We start with a 93-residue minibinder and its target, the quinol monooxygenase YgiN from Cytophagia.

Here is the target: MLIRIVRMTFQKEKVEDFLAIFSESKDKIRNFQGCLHLELLRDAEQPHVFMTYSHWDSEQSLEKYRQSALFQTTWAATKLLFADKPLAFSSYSFVKV

And here is the starting design: MNLWKTFKDLLAKRRGEKNIDYAEYADFVFDEEEDDEVWDLEIYMILLSDFVKDEEELIKIFNRLAYLLKNDKEGFRREIEKIREFVERKKNA

The binder sits on the target with two helices and the loop between them. Helix 1 rests against target L80, while the loop runs past target R66, T73, W75 and A76. Helix 2 lays W39, I43 and I46 along the target's stretch from K79 to P86, with acidic side chains reaching for the lysines there.

Every structure and effect we discuss is a model's prediction, untested by experiment. We compare each mutant with the parent, meaning the best design so far, and mutations are always in the binder.

## Y22L/D36Q

Y22, in the loop, lies against target T73 and A76, and D36, in helix 2, forms a salt bridge with target K85. Were the binder to take on Y22L/D36Q, the predicted result would be weaker binding. The mutant cannot be placed reliably on the target, and we cannot say which mutation is responsible. We keep the starting design.

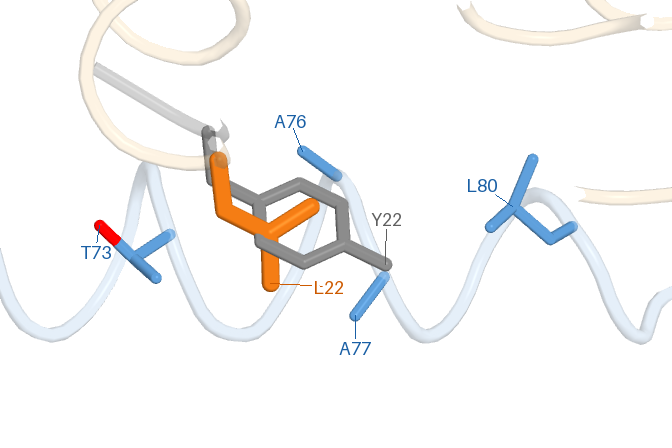
Y22L beside target T73, A76, A77 and L80, with the old side chain gray, the new one orange and target residues blue. These views use one predicted model apiece and draw its polar contacts as dashes; the discussion ignores those that don't recur across predictions.

## D9H/E33N

D9, in helix 1, touches target L80, while loop residue E33 only grazes target R4 and A88. Following D9H/E33N, the target is predicted to be bound far better, and this becomes our parent. H9 reaches target A76 as well as L80, N33 makes no lasting contact, and several neighboring contacts rearrange. Taking a charge off a nonpolar patch plausibly helps, though the two mutations are not separated here.

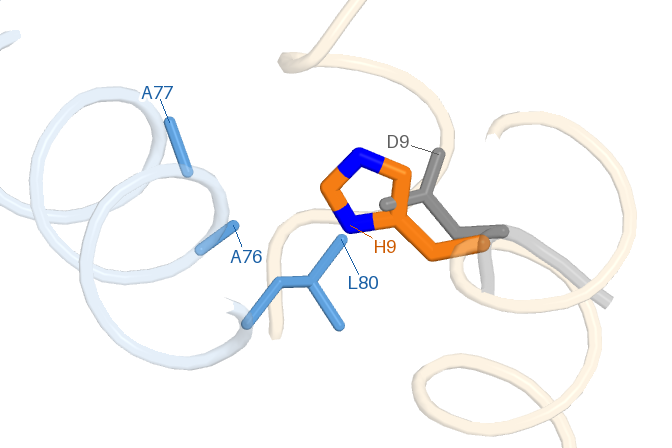
D9H beside target A76, A77 and L80.

## D36P

Now we change D36 alone, the partner of target K85. Binding-wise, the D36P mutant is predicted to be severely impaired, so we drop it. No dependable placement emerges. Proline removes both the charge and the backbone NH, so it may cost the salt bridge and also distort the start of helix 2.

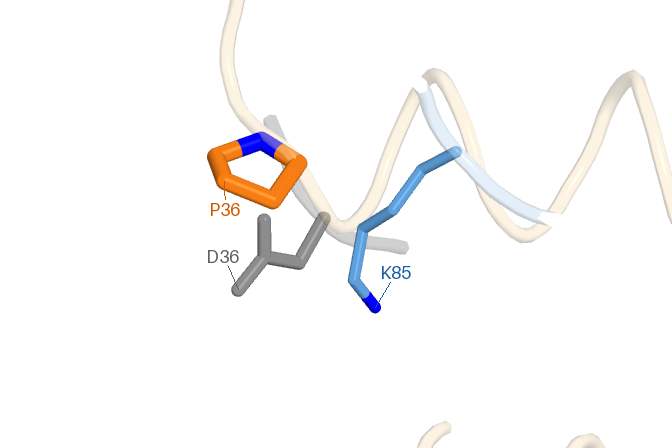
D36P beside target K85.

## F28Y/D31T

In the parent's loop, F28 makes a backbone hydrogen bond to target Q72, and D31 hydrogen-bonds to target W75 and pairs with K79. With F28Y/D31T, the expected result would be a loss in affinity. Y28 merely brushes target A76, as T31 does R66. The missing polar contacts may be the cause, and we keep neither mutation.

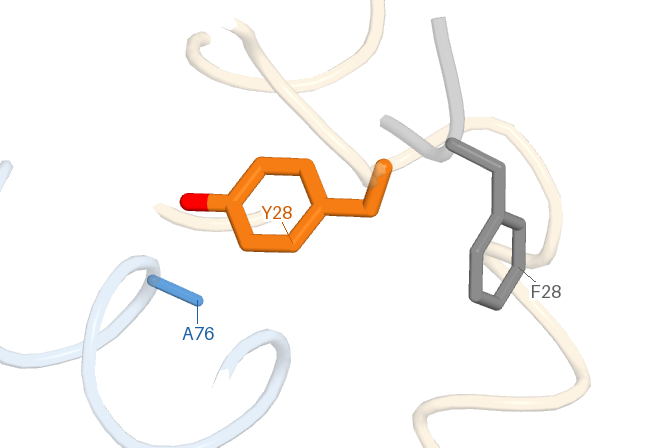
F28Y near target A76, with the old binder laid onto the new pose.

## I46V

I46, in helix 2, leans on target L80. Following I46V, the target is predicted to be bound less well than by the parent. Valine still meets that leucine, but with one carbon fewer it probably fills the space less snugly. Isoleucine stays.

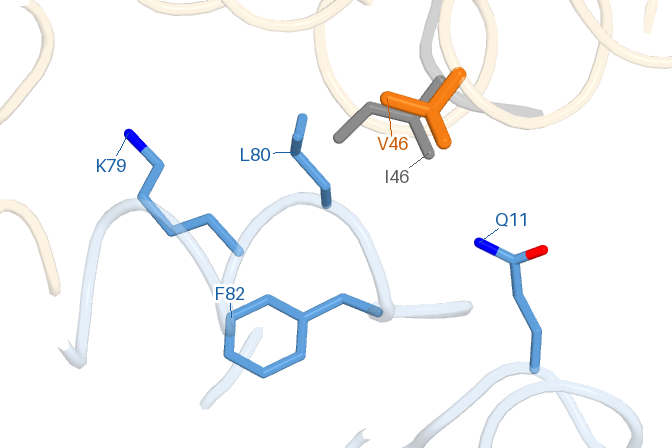
I46V among target Q11, K79, L80 and F82.

## H9L

Back in helix 1, H9 sits against target A76 and L80. Binding-wise, the H9L mutant is computed to be improved, and we carry it forward. Leucine touches the same residues, so the likely difference is chemistry: a hydrocarbon suits an alanine and a leucine better than a polar ring does.

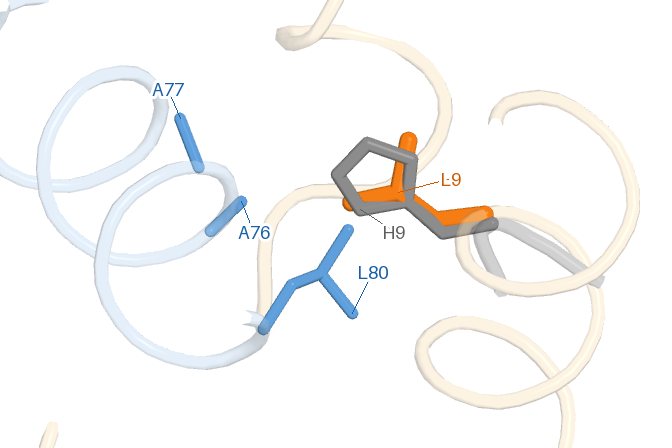
H9L beside target A76, A77 and L80.

## T6I

A turn away, T6 rests against target K79 and hydrogen-bonds to it. Were the binder to take on T6I, we would expect essentially no change in binding. Isoleucine keeps the contact without the hydrogen bond, suggesting that the bond is worth little or that added nonpolar surface repays it. The parent stays.

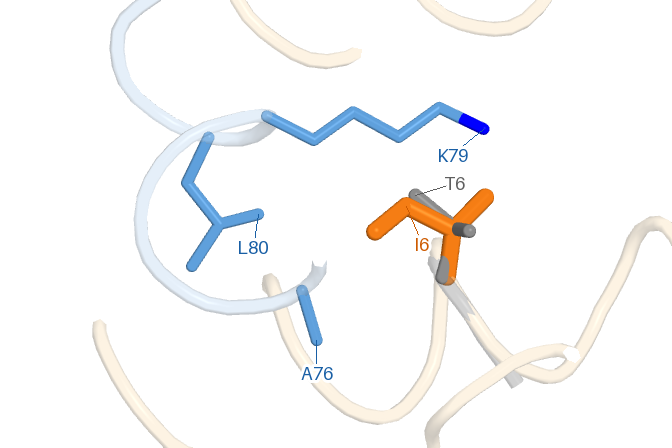
T6I beside target A76, K79 and L80.

## A23E

A23, in the loop, only just reaches target T73. Following A23E, the target is predicted to be bound about as well as by the parent, which we retain. Glutamate lies against target A69 and T73, so additional contact does not always bring a benefit.

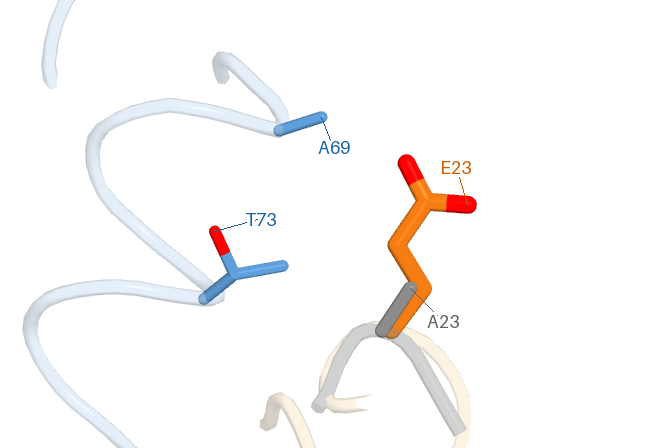
A23E beside target A69 and T73.

## W39F

W39, in helix 2, nestles among target W75, K79, F82, K85 and P86. In predicted binding, the W39F mutant is impaired. Of those neighbors, phenylalanine retains only K85 and P86. It seems to take the larger indole ring to span this site, so we keep tryptophan.

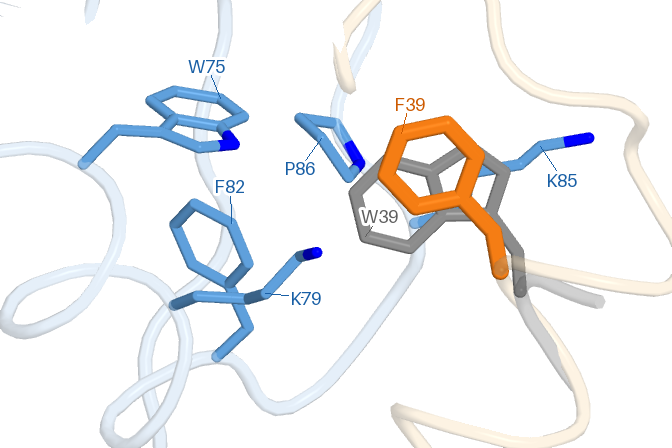
W39F among target W75, K79, F82, K85 and P86.

## F30W

Loop residue F30 contacts target F71, W75, P86 and A88, and makes a backbone hydrogen bond to R66. Were the binder to adopt F30W, modelled binding would stay about the same. Tryptophan keeps that bond and reaches target V6, but leaves P86. The site appears to accept extra bulk without rewarding it, and the parent stands.

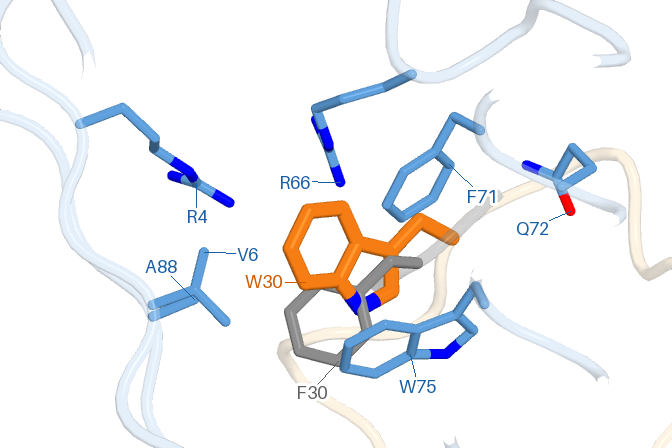
F30W among target R4, V6, R66, F71, Q72, W75 and A88.

## I43H

I43, in helix 2, lies along target F82, D84 and K85. Following I43H, the target is predicted to be bound far worse, and we discard the mutant. Histidine hydrogen-bonds to the backbone of target A83, but binder W39 loses target K79 and binder L10 loses target L80. A flat, polar ring probably fits poorly enough here to unsettle the surrounding interface.

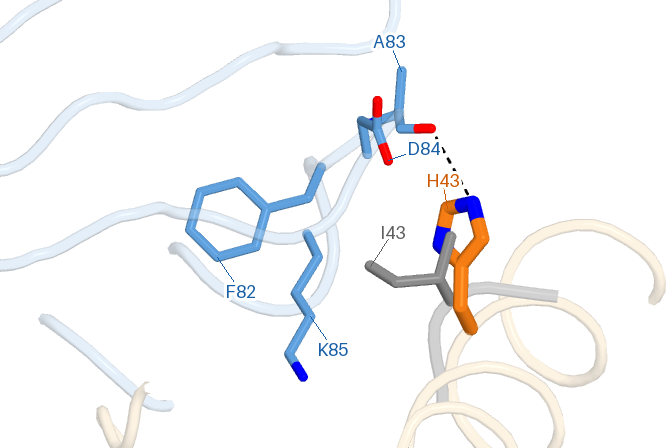
I43H beside target F82, A83, D84 and K85.

## L10F

L10, in helix 1, is another neighbor of target L80. Binding-wise, the L10F mutant is predicted to be impaired, so leucine stays. Phenylalanine keeps the contact, but others shift, and binder D50 loses its salt bridge to target K14. The larger ring may nudge the binder out of position.

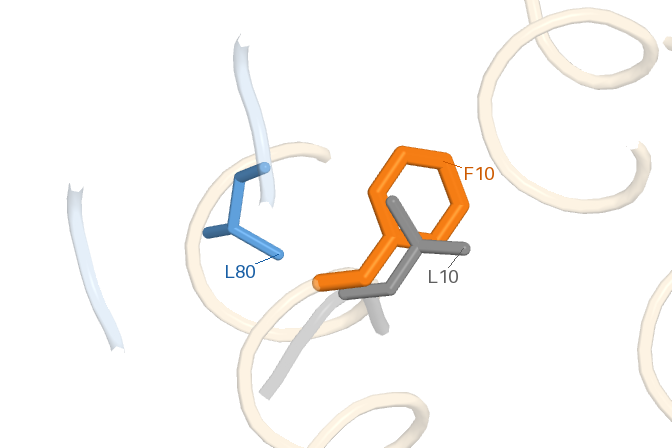
L10F beside target L80.

## A23M/I46K

Here we change both A23, at the edge of target T73, and I46, against target L80. With A23M/I46K, the predicted result would be a large loss of binding, so neither goes forward. M23 touches target A69 and T73, while K46 still meets L80 and hydrogen-bonds to the K79 backbone. Since position 23 tolerates glutamate, a charge beside the target's leucine is the likelier problem, though I46K is not tested alone.

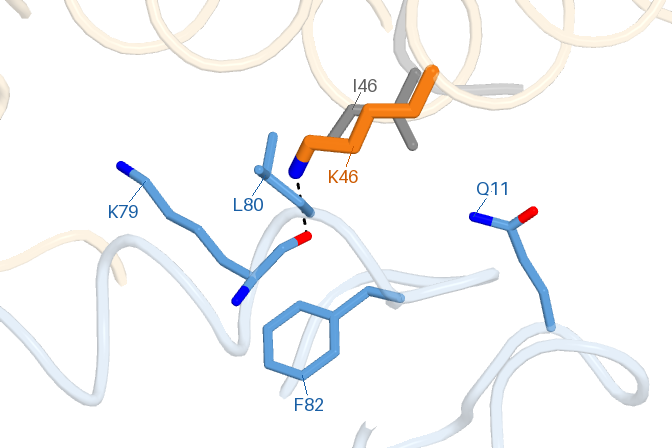
I46K among target Q11, K79, L80 and F82.

## I43D

We return to I43 and its seat on target F82, D84 and K85. Following I43D, the target is expected to be held far more weakly than by the parent. There is no trustworthy pose to inspect, but aspartate would remove nonpolar surface and put a negative charge near target D84, both plausible penalties. We keep isoleucine.

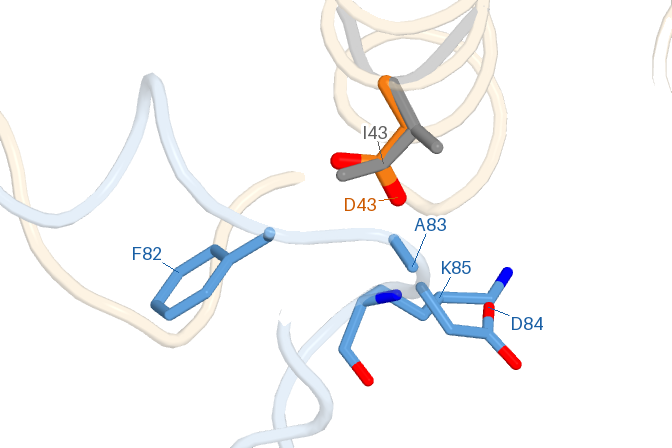
I43D beside target F82, A83, D84 and K85.

## V29Y/L47A

V29, in the loop, skims target R66, Q67 and Q72, and L47, in helix 2, touches target Q11. In computed binding, the V29Y/L47A mutant is impaired, and we set it aside. Neither new residue holds a contact, and the bridge from binder D50 to target K14 disappears. Shortening L47 may loosen this end of the helix, but the tyrosine could contribute too.

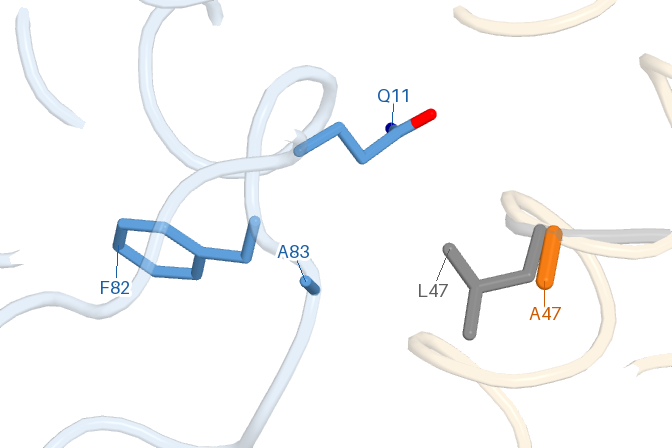
L47A near target Q11, F82 and A83.

## F30Q

Recall that F30 sits among target F71, W75, P86 and A88. Were the binder to take on F30Q, the prediction would be little or no change in binding. Yet glutamine contacts only target R66. The contacts do not explain this tolerance, and we stay with the parent.

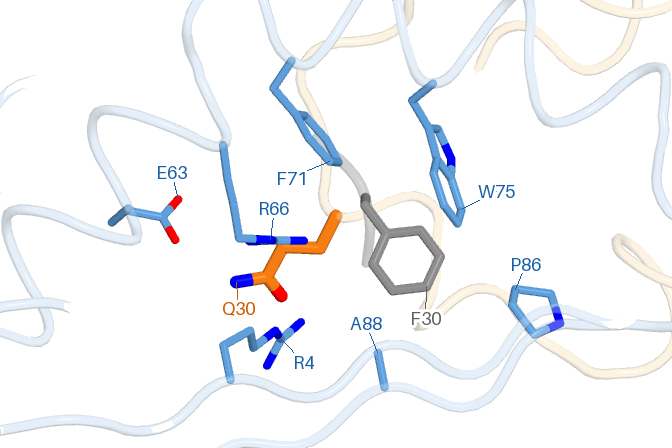
F30Q among target R4, E63, R66, F71, W75, P86 and A88.

## T6F

T6 still has its hydrogen bond to target K79. Following T6F, the target is predicted to be bound better, making this the new parent. Phenylalanine itself only brushes target K79 and L80, while binder Y22 gains target A76 and binder I43 gains target A83. Since isoleucine brings no gain here, hydrophobicity alone seems insufficient; the ring may help indirectly, by adjusting how the binder sits.

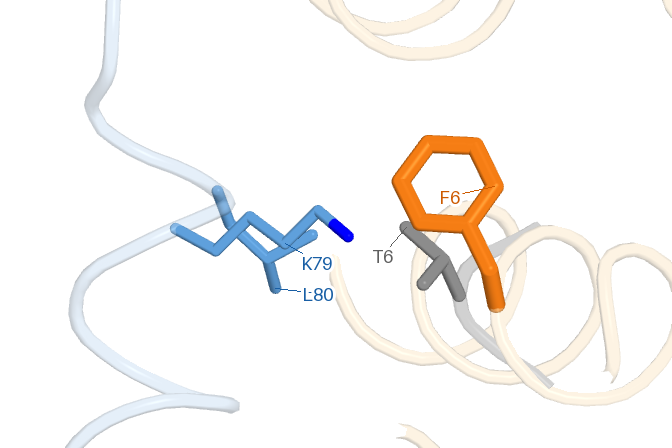
T6F beside target K79 and L80.

## I46L

In this parent, I46 still rests on target L80. Binding-wise, the I46L mutant is modelled as essentially unchanged, and we do not adopt it. Leucine preserves the contact. Taken with the valine result, this suggests that nonpolar volume matters more here than where the side chain branches.

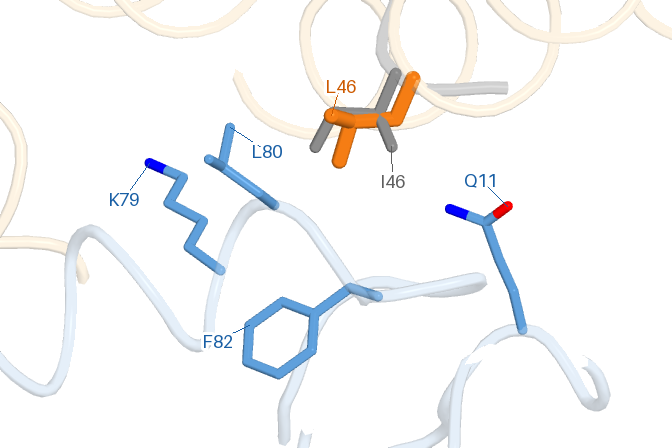
I46L among target Q11, K79, L80 and F82.

## E42I

E42, in helix 2, lies alongside target K79 and forms a salt bridge with it. Were the binder to take on E42I, the predicted result would be weaker binding. Isoleucine finds no stable partner on the target, so the lost charge pair is the likely cost. Glutamate stays.

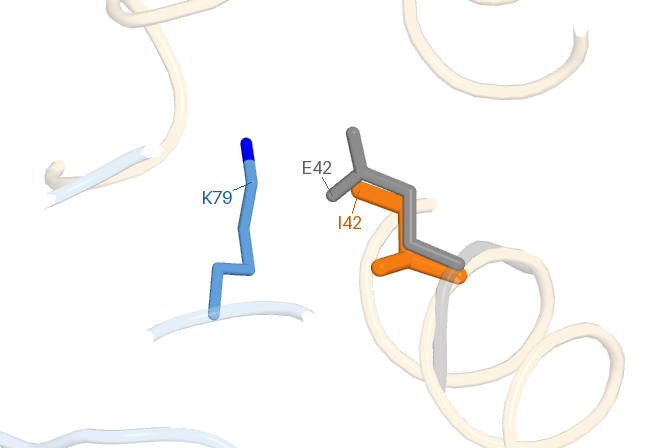
E42I beside target K79.

## What this target wants

The best design in the series is the T6F mutant, which carries T6F/D9L/E33N relative to the start. It is predicted to bind far better than the starting design, and its interface is modelled with confidence.

Here is its sequence: MNLWKFFKLLLAKRRGEKNIDYAEYADFVFDENEDDEVWDLEIYMILLSDFVKDEEELIKIFNRLAYLLKNDKEGFRREIEKIREFVERKKNA

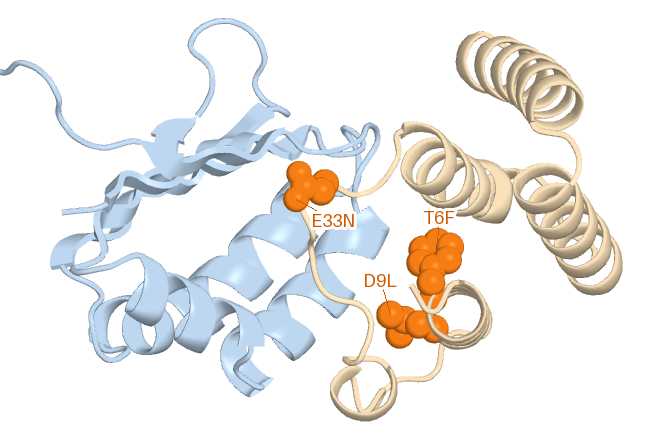
The whole final complex, with the target pale blue, the binder pale orange and side chains that differ from the start as orange spheres.

The predictions favor nonpolar side chains around target A76 and L80: leucine at binder positions 9 and 10, isoleucine or leucine at 46, and phenylalanine at 6 on the edge. Along the target's F82 to P86 loop, they favor tryptophan at binder position 39 and isoleucine at 43. Beside this core, they favor keeping binder E42 opposite target K79, and probably binder D36 opposite target K85.

Binder positions 23 and 30 appear tolerant, and the separate contribution of N33 is unknown. The predictions argue against shrinking W39 or I46, enlarging L10, or placing proline at 36. They also argue strongly against polar or charged residues at 43, and probably at 46, even when those offer a new hydrogen bond.